The target was a DRBM domain-containing protein from Coniophora puteana.

Target sequence: MAEKKLPLHQAQNTGMPNGQHNKMDLNNFLQSLPNGSLLKASGASWGMAEKGPDHDRIWRATLTIAGRTWHGEARTKRDAEDVAAAEALAALKNQ

Starting minibinder sequence: SSIYVEGLSDAELENVIASLRDVITNTATSIYEKETGADGDGDADPDDIALLKQQLQNPQEQLQYQQDLLRRRRAAA

A model of the two together, with the target as the first chain:
Amino acid sequence: MAEKKLPLHQAQNTGMPNGQHNKMDLNNFLQSLPNGSLLKASGASWGMAEKGPDHDRIWRATLTIAGRTWHGEARTKRDAEDVAAAEALAALKNQ
Amino acid sequence: SSIYVEGLSDAELENVIASLRDVITNTATSIYEKETGADGDGDADPDDIALLKQQLQNPQEQLQYQQDLLRRRRAAA
Repeated sequence: MAEKKLPLHQAQNTGMPNGQHNKMDLNNFLQSLPNGSLLKASGASWGMAEKGPDHDRIWRATLTIAGRTWHGEARTKRDAEDVAAAEALAALKNQ
Repeated sequence: SSIYVEGLSDAELENVIASLRDVITNTATSIYEKETGADGDGDADPDDIALLKQQLQNPQEQLQYQQDLLRRRRAAA
């Protein structure tokens, strides 16, 4: 059914932490859409906010695409963004 | 609520274009802050910067596409 697909540039980028694969996949997904599609046309907008006390801070990333928003929280900005990207990918690939 | 930008009014298309400009500006600012260390994160990873630069390709192409679409509409009006 599905063929195995490995992006060559991604395979060459072996230093990529686990927390960025969903952001890269989201970018690739949006780039695969037709030029006129609203999802591609609106682009992905990112916001970031810090939460929590001084020694236990949490980051909250907000991802907006075509008026829809997803959120991710984690101890790093990178991981927070990747959580939000995973949520968006799941939603967008289902419709 | 159109699936394609060609179905948007001029005002709706202007809003999408403005949103794209914000995306490009915010991404470029993030790249600058990571390259200079101004984000306060001290551990700028070259792979993070490369990903952000890759993320600019689609919005820049889309901005050009949509500005051209709006220009053509106004020329036909």

Every structure and outcome here was predicted by computer, and none was tested at the bench.

The first variant made two replacements in the binder, V5F and L20I, and was predicted to bind far more weakly than the start. V5, in a loop, had formed a backbone hydrogen bond with target G36 and rested against it, while L20 in helix 1 had leaned on target A41. The variant could not be placed reliably on the target. A bulky ring may have crowded the loop, but either replacement could have been responsible, and the start remained the running best.

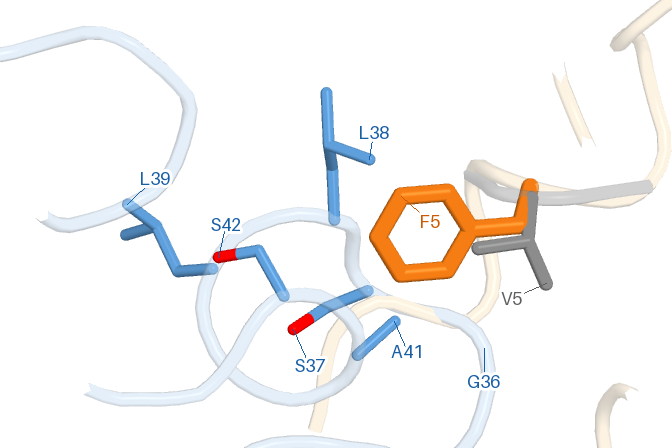
Binder V5F is overlaid on the earlier pose near target G36, S37 and L38, with the old side chain gray, the new one orange and the target's residues blue. Here and below, any dashes link polar atoms that lie close in one sampled model; some don't hold up in repeat predictions, and the text doesn't count them.

Next came G40D with Q54A, and predicted affinity rose. Binder position 40, in a loop, made no lasting contact as glycine or aspartate. In helix 2, Q54 had hydrogen-bonded to target N28, whereas the alanine only grazed target N27 and Q31. So that hydrogen bond was dispensable. Alanine favors helices and may have steadied this one, though the contacts did not explain the gain. This variant became the running best.

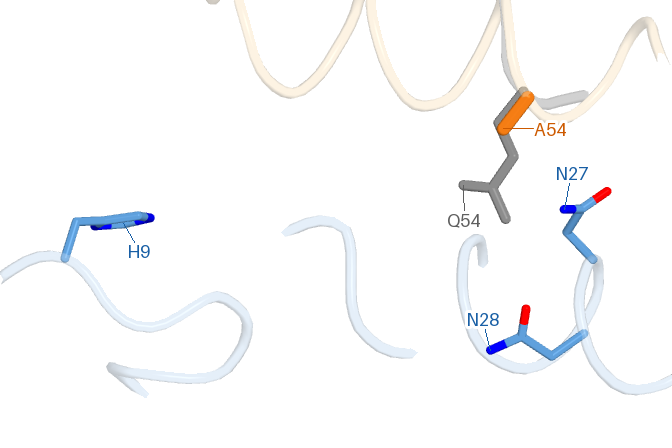
Binder Q54A is shown with target N27 and N28.

D48E and L69K, both in the binder's helix 2, were predicted to destabilize the complex greatly. D48 had made a hydrogen bond to target Q20 and a salt bridge with target R78, and L69 had lacked a regular partner. Afterward, no dependable binding arrangement emerged. Glutamate keeps the charge but adds a carbon, so it may have overshot those partners, although the lysine could also have done the harm. Neither was kept.

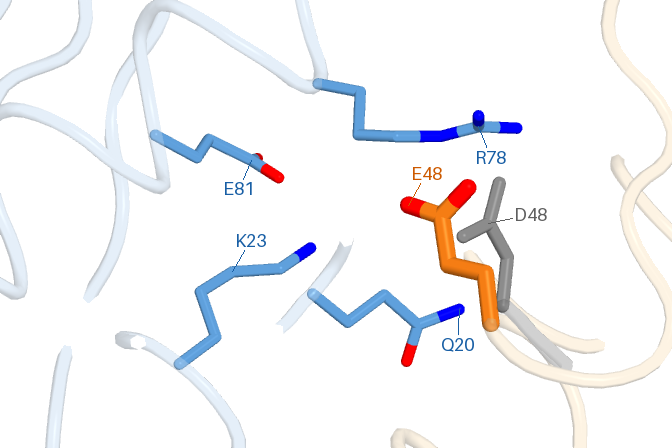
Binder D48E is overlaid on the earlier pose beside target Q20, K23 and R78.

For V23L with D47Y, the predicted effect was strongly negative. The binder's V23, in helix 1, had sat against target A44 and S45, and D47 in helix 2 had just brushed target Q20. The variant's position was too uncertain to read new contacts. Leucine branches farther from the backbone than valine and may have fitted poorly, but the large tyrosine was another suspect. The running best stood.

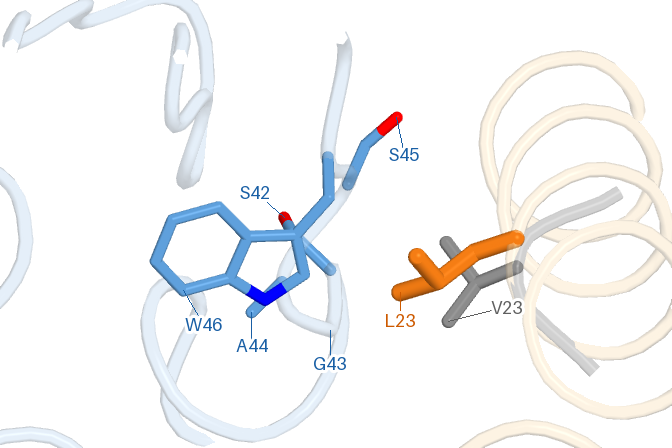
Binder V23L is superimposed on the earlier pose near target G43, A44 and S45.

The variant carrying L8I and Y65I was far inferior by the score. The binder's loop residue L8 had lightly touched target L38, and Y65 in helix 2 had lain against target N35 and G36. Both replacements put a branch next to the backbone, and one removed an aromatic ring. With no trustworthy placement to inspect, the cause stayed open, and both were dropped.

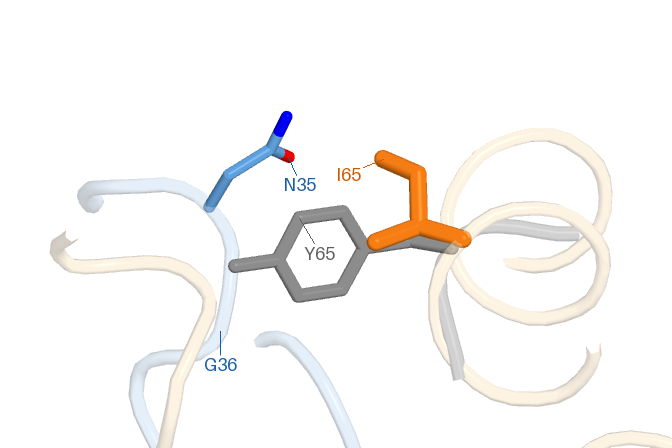
Binder Y65I is overlaid on the earlier pose next to target N35 and G36.

With I3L and V23I, the binder was predicted to bind more tightly. Its loop position 3 kept the same backbone hydrogen bond to target L38. At position 23, isoleucine preserved valine's contacts with target A44 and S45 and also reached target G43. Isoleucine has valine's branching plus one carbon, which plausibly suited this stretch of small residues. Binder L8 also settled against target L38. The replacements shared the credit, and both entered the running best.

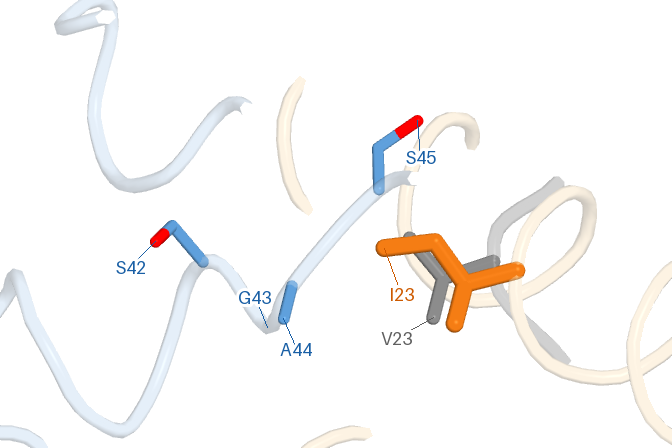
Binder V23I is shown with target G43, A44 and S45.

Then came L3K and L51F, and predicted affinity fell sharply. The lysine kept the backbone bond to target L38 and even packed against that residue. In helix 2, L51 had contacted target Q20, K23 and M24, but phenylalanine no longer reached Q20. Farther along, binder Q55 left target N27, and binder Q62 lost a hydrogen bond to the backbone of target G36. One reading is that the rigid ring nudged helix 2 out of place, though the lysine was not ruled out. The pair was discarded.

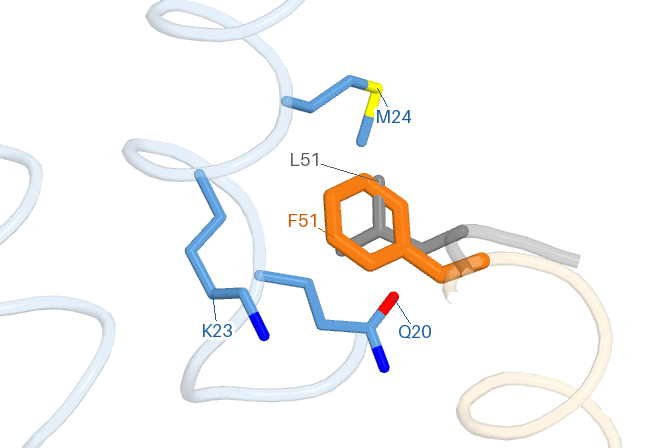
Binder L51F is shown with target Q20, K23 and M24.

L20Y together with D47E was predicted to bind much more weakly. The binder's L20 had rested on target A41, and D47 had skimmed target N18 and Q20. Tyrosine may have been too large for the space beside that alanine, but the modelled complex was too uncertain to confirm it or to clear the glutamate. The running best was unchanged.

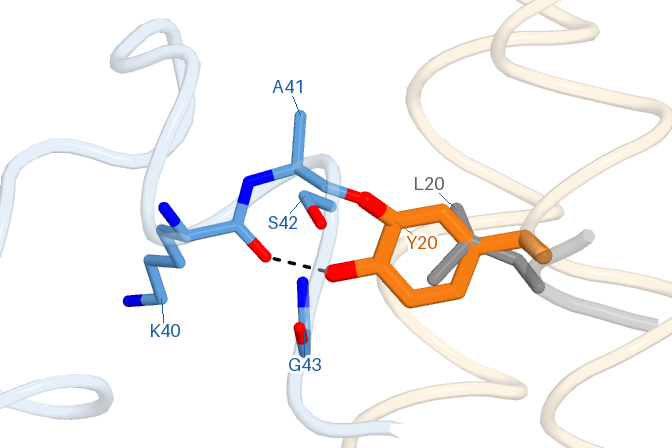
Binder L20Y is shown near target K40, A41 and S42.

V16A and L20V, both in the binder's helix 1, left predicted affinity about the same. V16 had made glancing contact with target A41 and S42, which alanine gave up. At position 20, packing on target A41 faded to a light touch on A41 and S42. Both side chains shrank at no evident cost, suggesting that close packing here contributed little. With nothing gained, neither was carried forward.

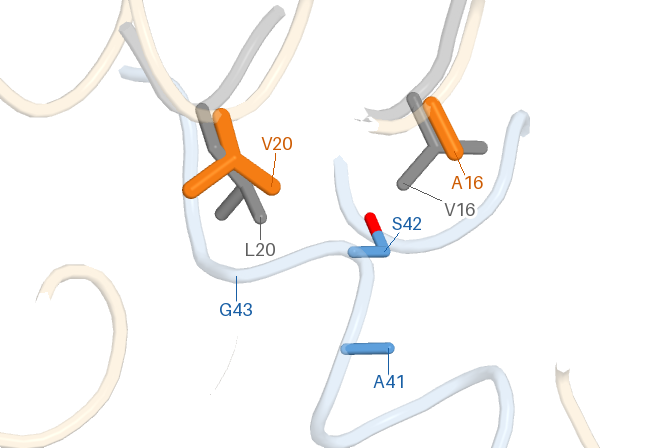
Binder L20V and V16A are shown with target A41, S42 and G43.

In helix 2, the binder replacements N58F and Q62H were predicted to destabilize the complex severely. Phenylalanine still lay against target Q31 and K40, but could not make asparagine's hydrogen bond to the K40 backbone. Histidine still lay against target K40 and A41, but lost glutamine's hydrogen bonds to target N35 and the G36 backbone. Binder Y4, L8 and Y65 also came away from target P34, L38 and N35, respectively. Rings apparently made poor substitutes for this pair of amides, and the variant was set aside.

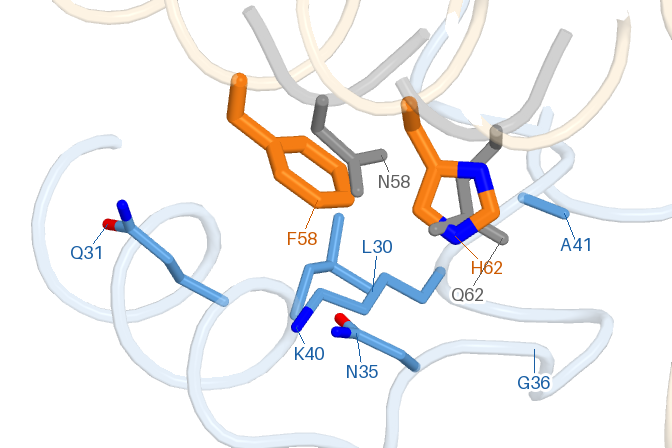
Binder Q62H and N58F are shown with target Q31, N35, G36, K40 and A41.

The predicted effect of E6R with Y65F was negative. In the binder's loop, E6 had grazed target G36, and arginine found no lasting partner. Phenylalanine, lacking tyrosine's hydroxyl, stayed on target N35 but left G36. Binder V5 gained contact with target L38, while binder Y4 and L8 lost target P34 and L38, and binder Q62 lost its bond to the target's G36 backbone. A looser fit along this target loop may explain the decline. Neither replacement was retained.

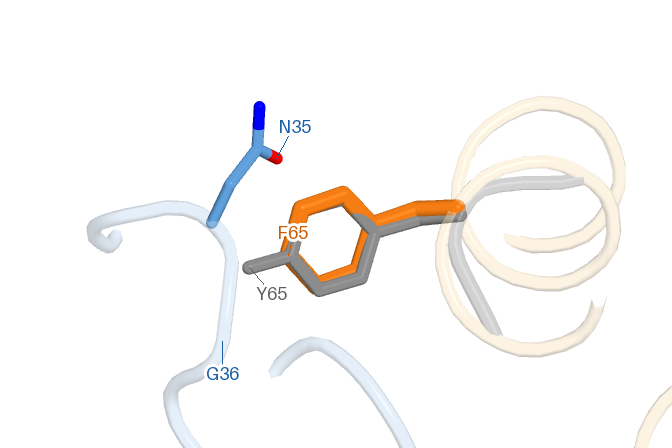
Binder Y65F is shown with target N35 and G36.

P59N with Y65A, both in the binder's helix 2, was superior by the score. Proline had made no regular contact, and asparagine just reached target G43. Alanine gave up the tyrosine's contacts with target N35 and G36 altogether. Around them, the interface shifted: binder V5, L51 and Q66 gained packing on target L38, N27 and A41, respectively, while binder Y4 left target P34 and G36, and binder L8 left target L38. Removing a proline from the helix, or shedding a bulky ring, may have let the binder settle differently. Both replacements joined the running best.

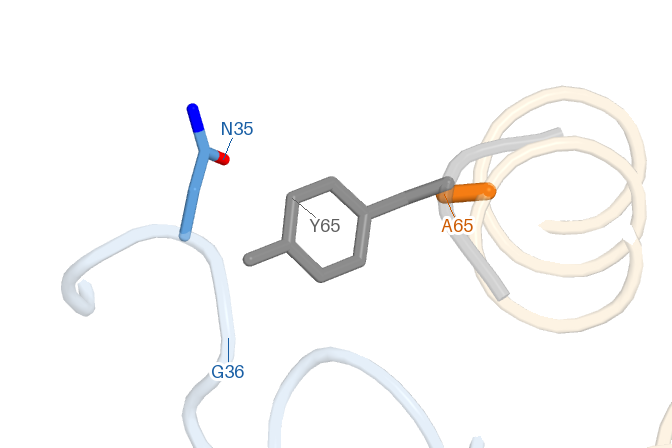
Binder Y65A is shown with target N35 and G36.

When S2Y was paired with Q62Y, predicted affinity fell steeply. The binder's loop residue S2 had brushed target L38, and Q62 had packed against target K40 and A41. No convincing placement was found for the variant. As with histidine earlier, a ring at binder position 62 accompanied a large loss, hinting that a slender side chain fitted better, though neither ring was tried alone. The running best held.

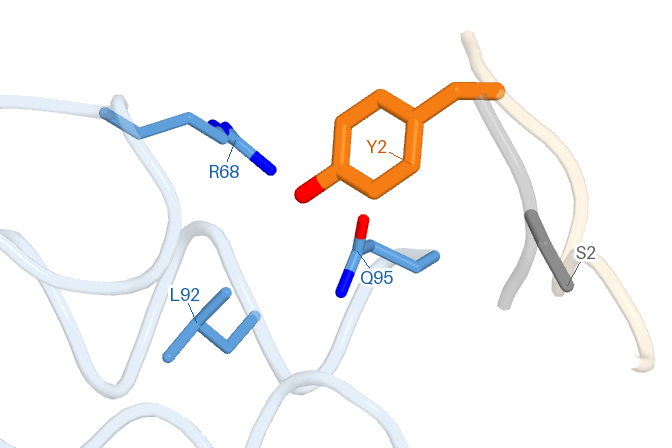
Binder S2Y is overlaid on the earlier pose with target R68, L92 and Q95.

The combination of N59Q and Q66R was predicted to bind far more weakly. In the binder's helix 2, N59 had lightly touched target G43, and Q66 had rested on target A41. Both replacements lengthened side chains facing small residues, and arginine added a positive charge. Crowding was a plausible cause, but the new contacts could not be read with confidence. Both were dropped.

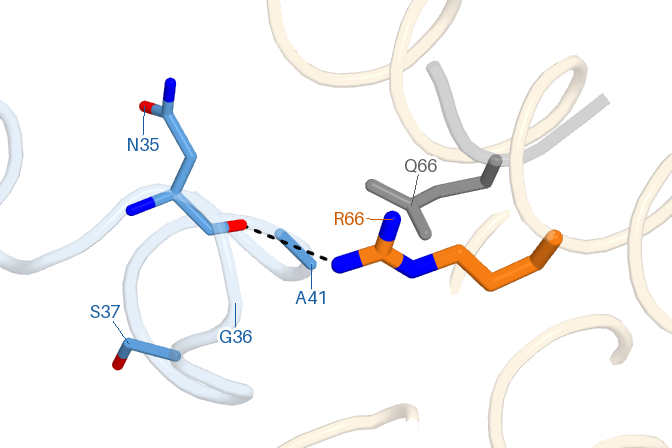
Binder Q66R is shown near target N35, G36, S37 and A41.

L3P with N59D had a strongly negative predicted effect. The binder's L3 had bonded backbone to backbone with target L38, as had isoleucine and lysine in that position. Proline restricts the backbone and has no amide hydrogen to donate, so it may have disrupted this pairing. Aspartate, meanwhile, put a charge where N59 had skimmed target G43. The variant had no reliable placement to distinguish these ideas, and it was not kept.

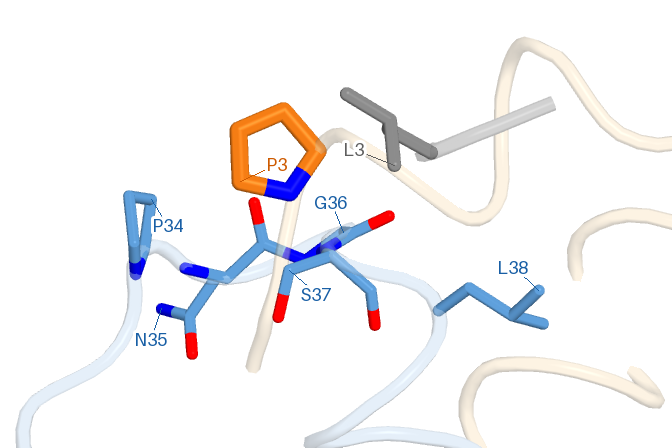
Binder L3P is superimposed on the earlier pose near target G36, S37 and L38.

I23V with P46E was inferior by the score. Back at valine, binder position 23 held target A44 and S45 but lost G43. Position 46, in helix 2, had no consistent contact before or after. Binder Y4 gained packing on target G36 and binder N58 a hydrogen bond to target Q31, evidently without making up the difference. This supported a role for isoleucine's extra carbon, although P46E may have contributed, and the running best stayed.

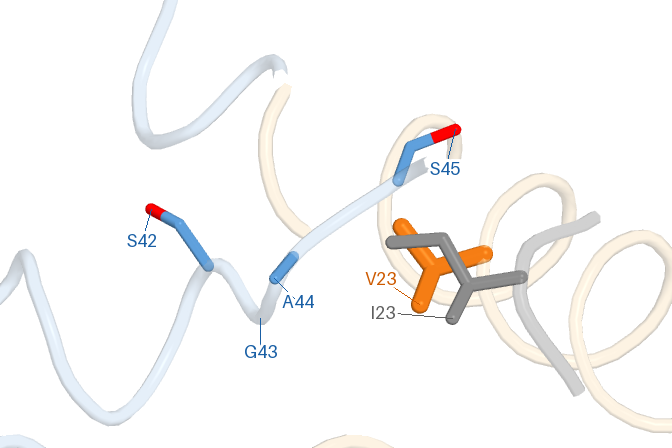
Binder I23V is shown with target G43, A44 and S45.

The best design overall therefore carried I3L, V23I, G40D, Q54A, P59N and Y65A. It was predicted to bind far more tightly than the start, and its interface was modelled with confidence.

Final sequence: SSLYVEGLSDAELENVIASLRDIITNTATSIYEKETGADDDGDADPDDIALLKAQLQNNQEQLQAQQDLLRRRRAAA

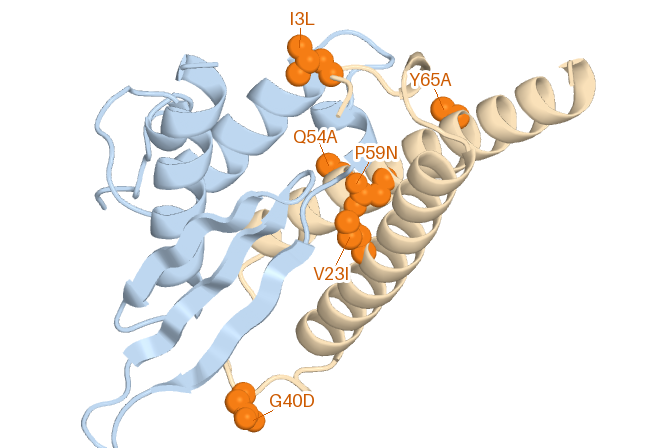
The whole final complex is shown with the target pale blue, the binder pale orange and the side chains that differ from the start as orange spheres.

So what did this target want from a binder? The predictions favored a binder loop whose backbone paired with target L38 and G36 through L3 and V5, with Y4 resting on target S37 between them. In helix 1, they favored isoleucine at position 23, spanning target G43, A44 and S45. The binder's acidic D45 and D48 met target R78, and its aliphatic L51 lay against target K23, M24 and N27. Farther along helix 2, amide side chains completed the interface: N58 on target Q31, Q62 on target K40 and A41, and Q66 on target A41. Alanine was enough at binder positions 54 and 65.

Because replacements always came in pairs, the warnings remain inferences. The predictions disfavored binders with proline at position 3, a longer acid at 48, arginine at 66, or rings at 5, 20, 51, 58 and 62. Overall, they favored keeping the backbone pairing and the salt bridges, and fitting modestly sized side chains against the target's small loop residues.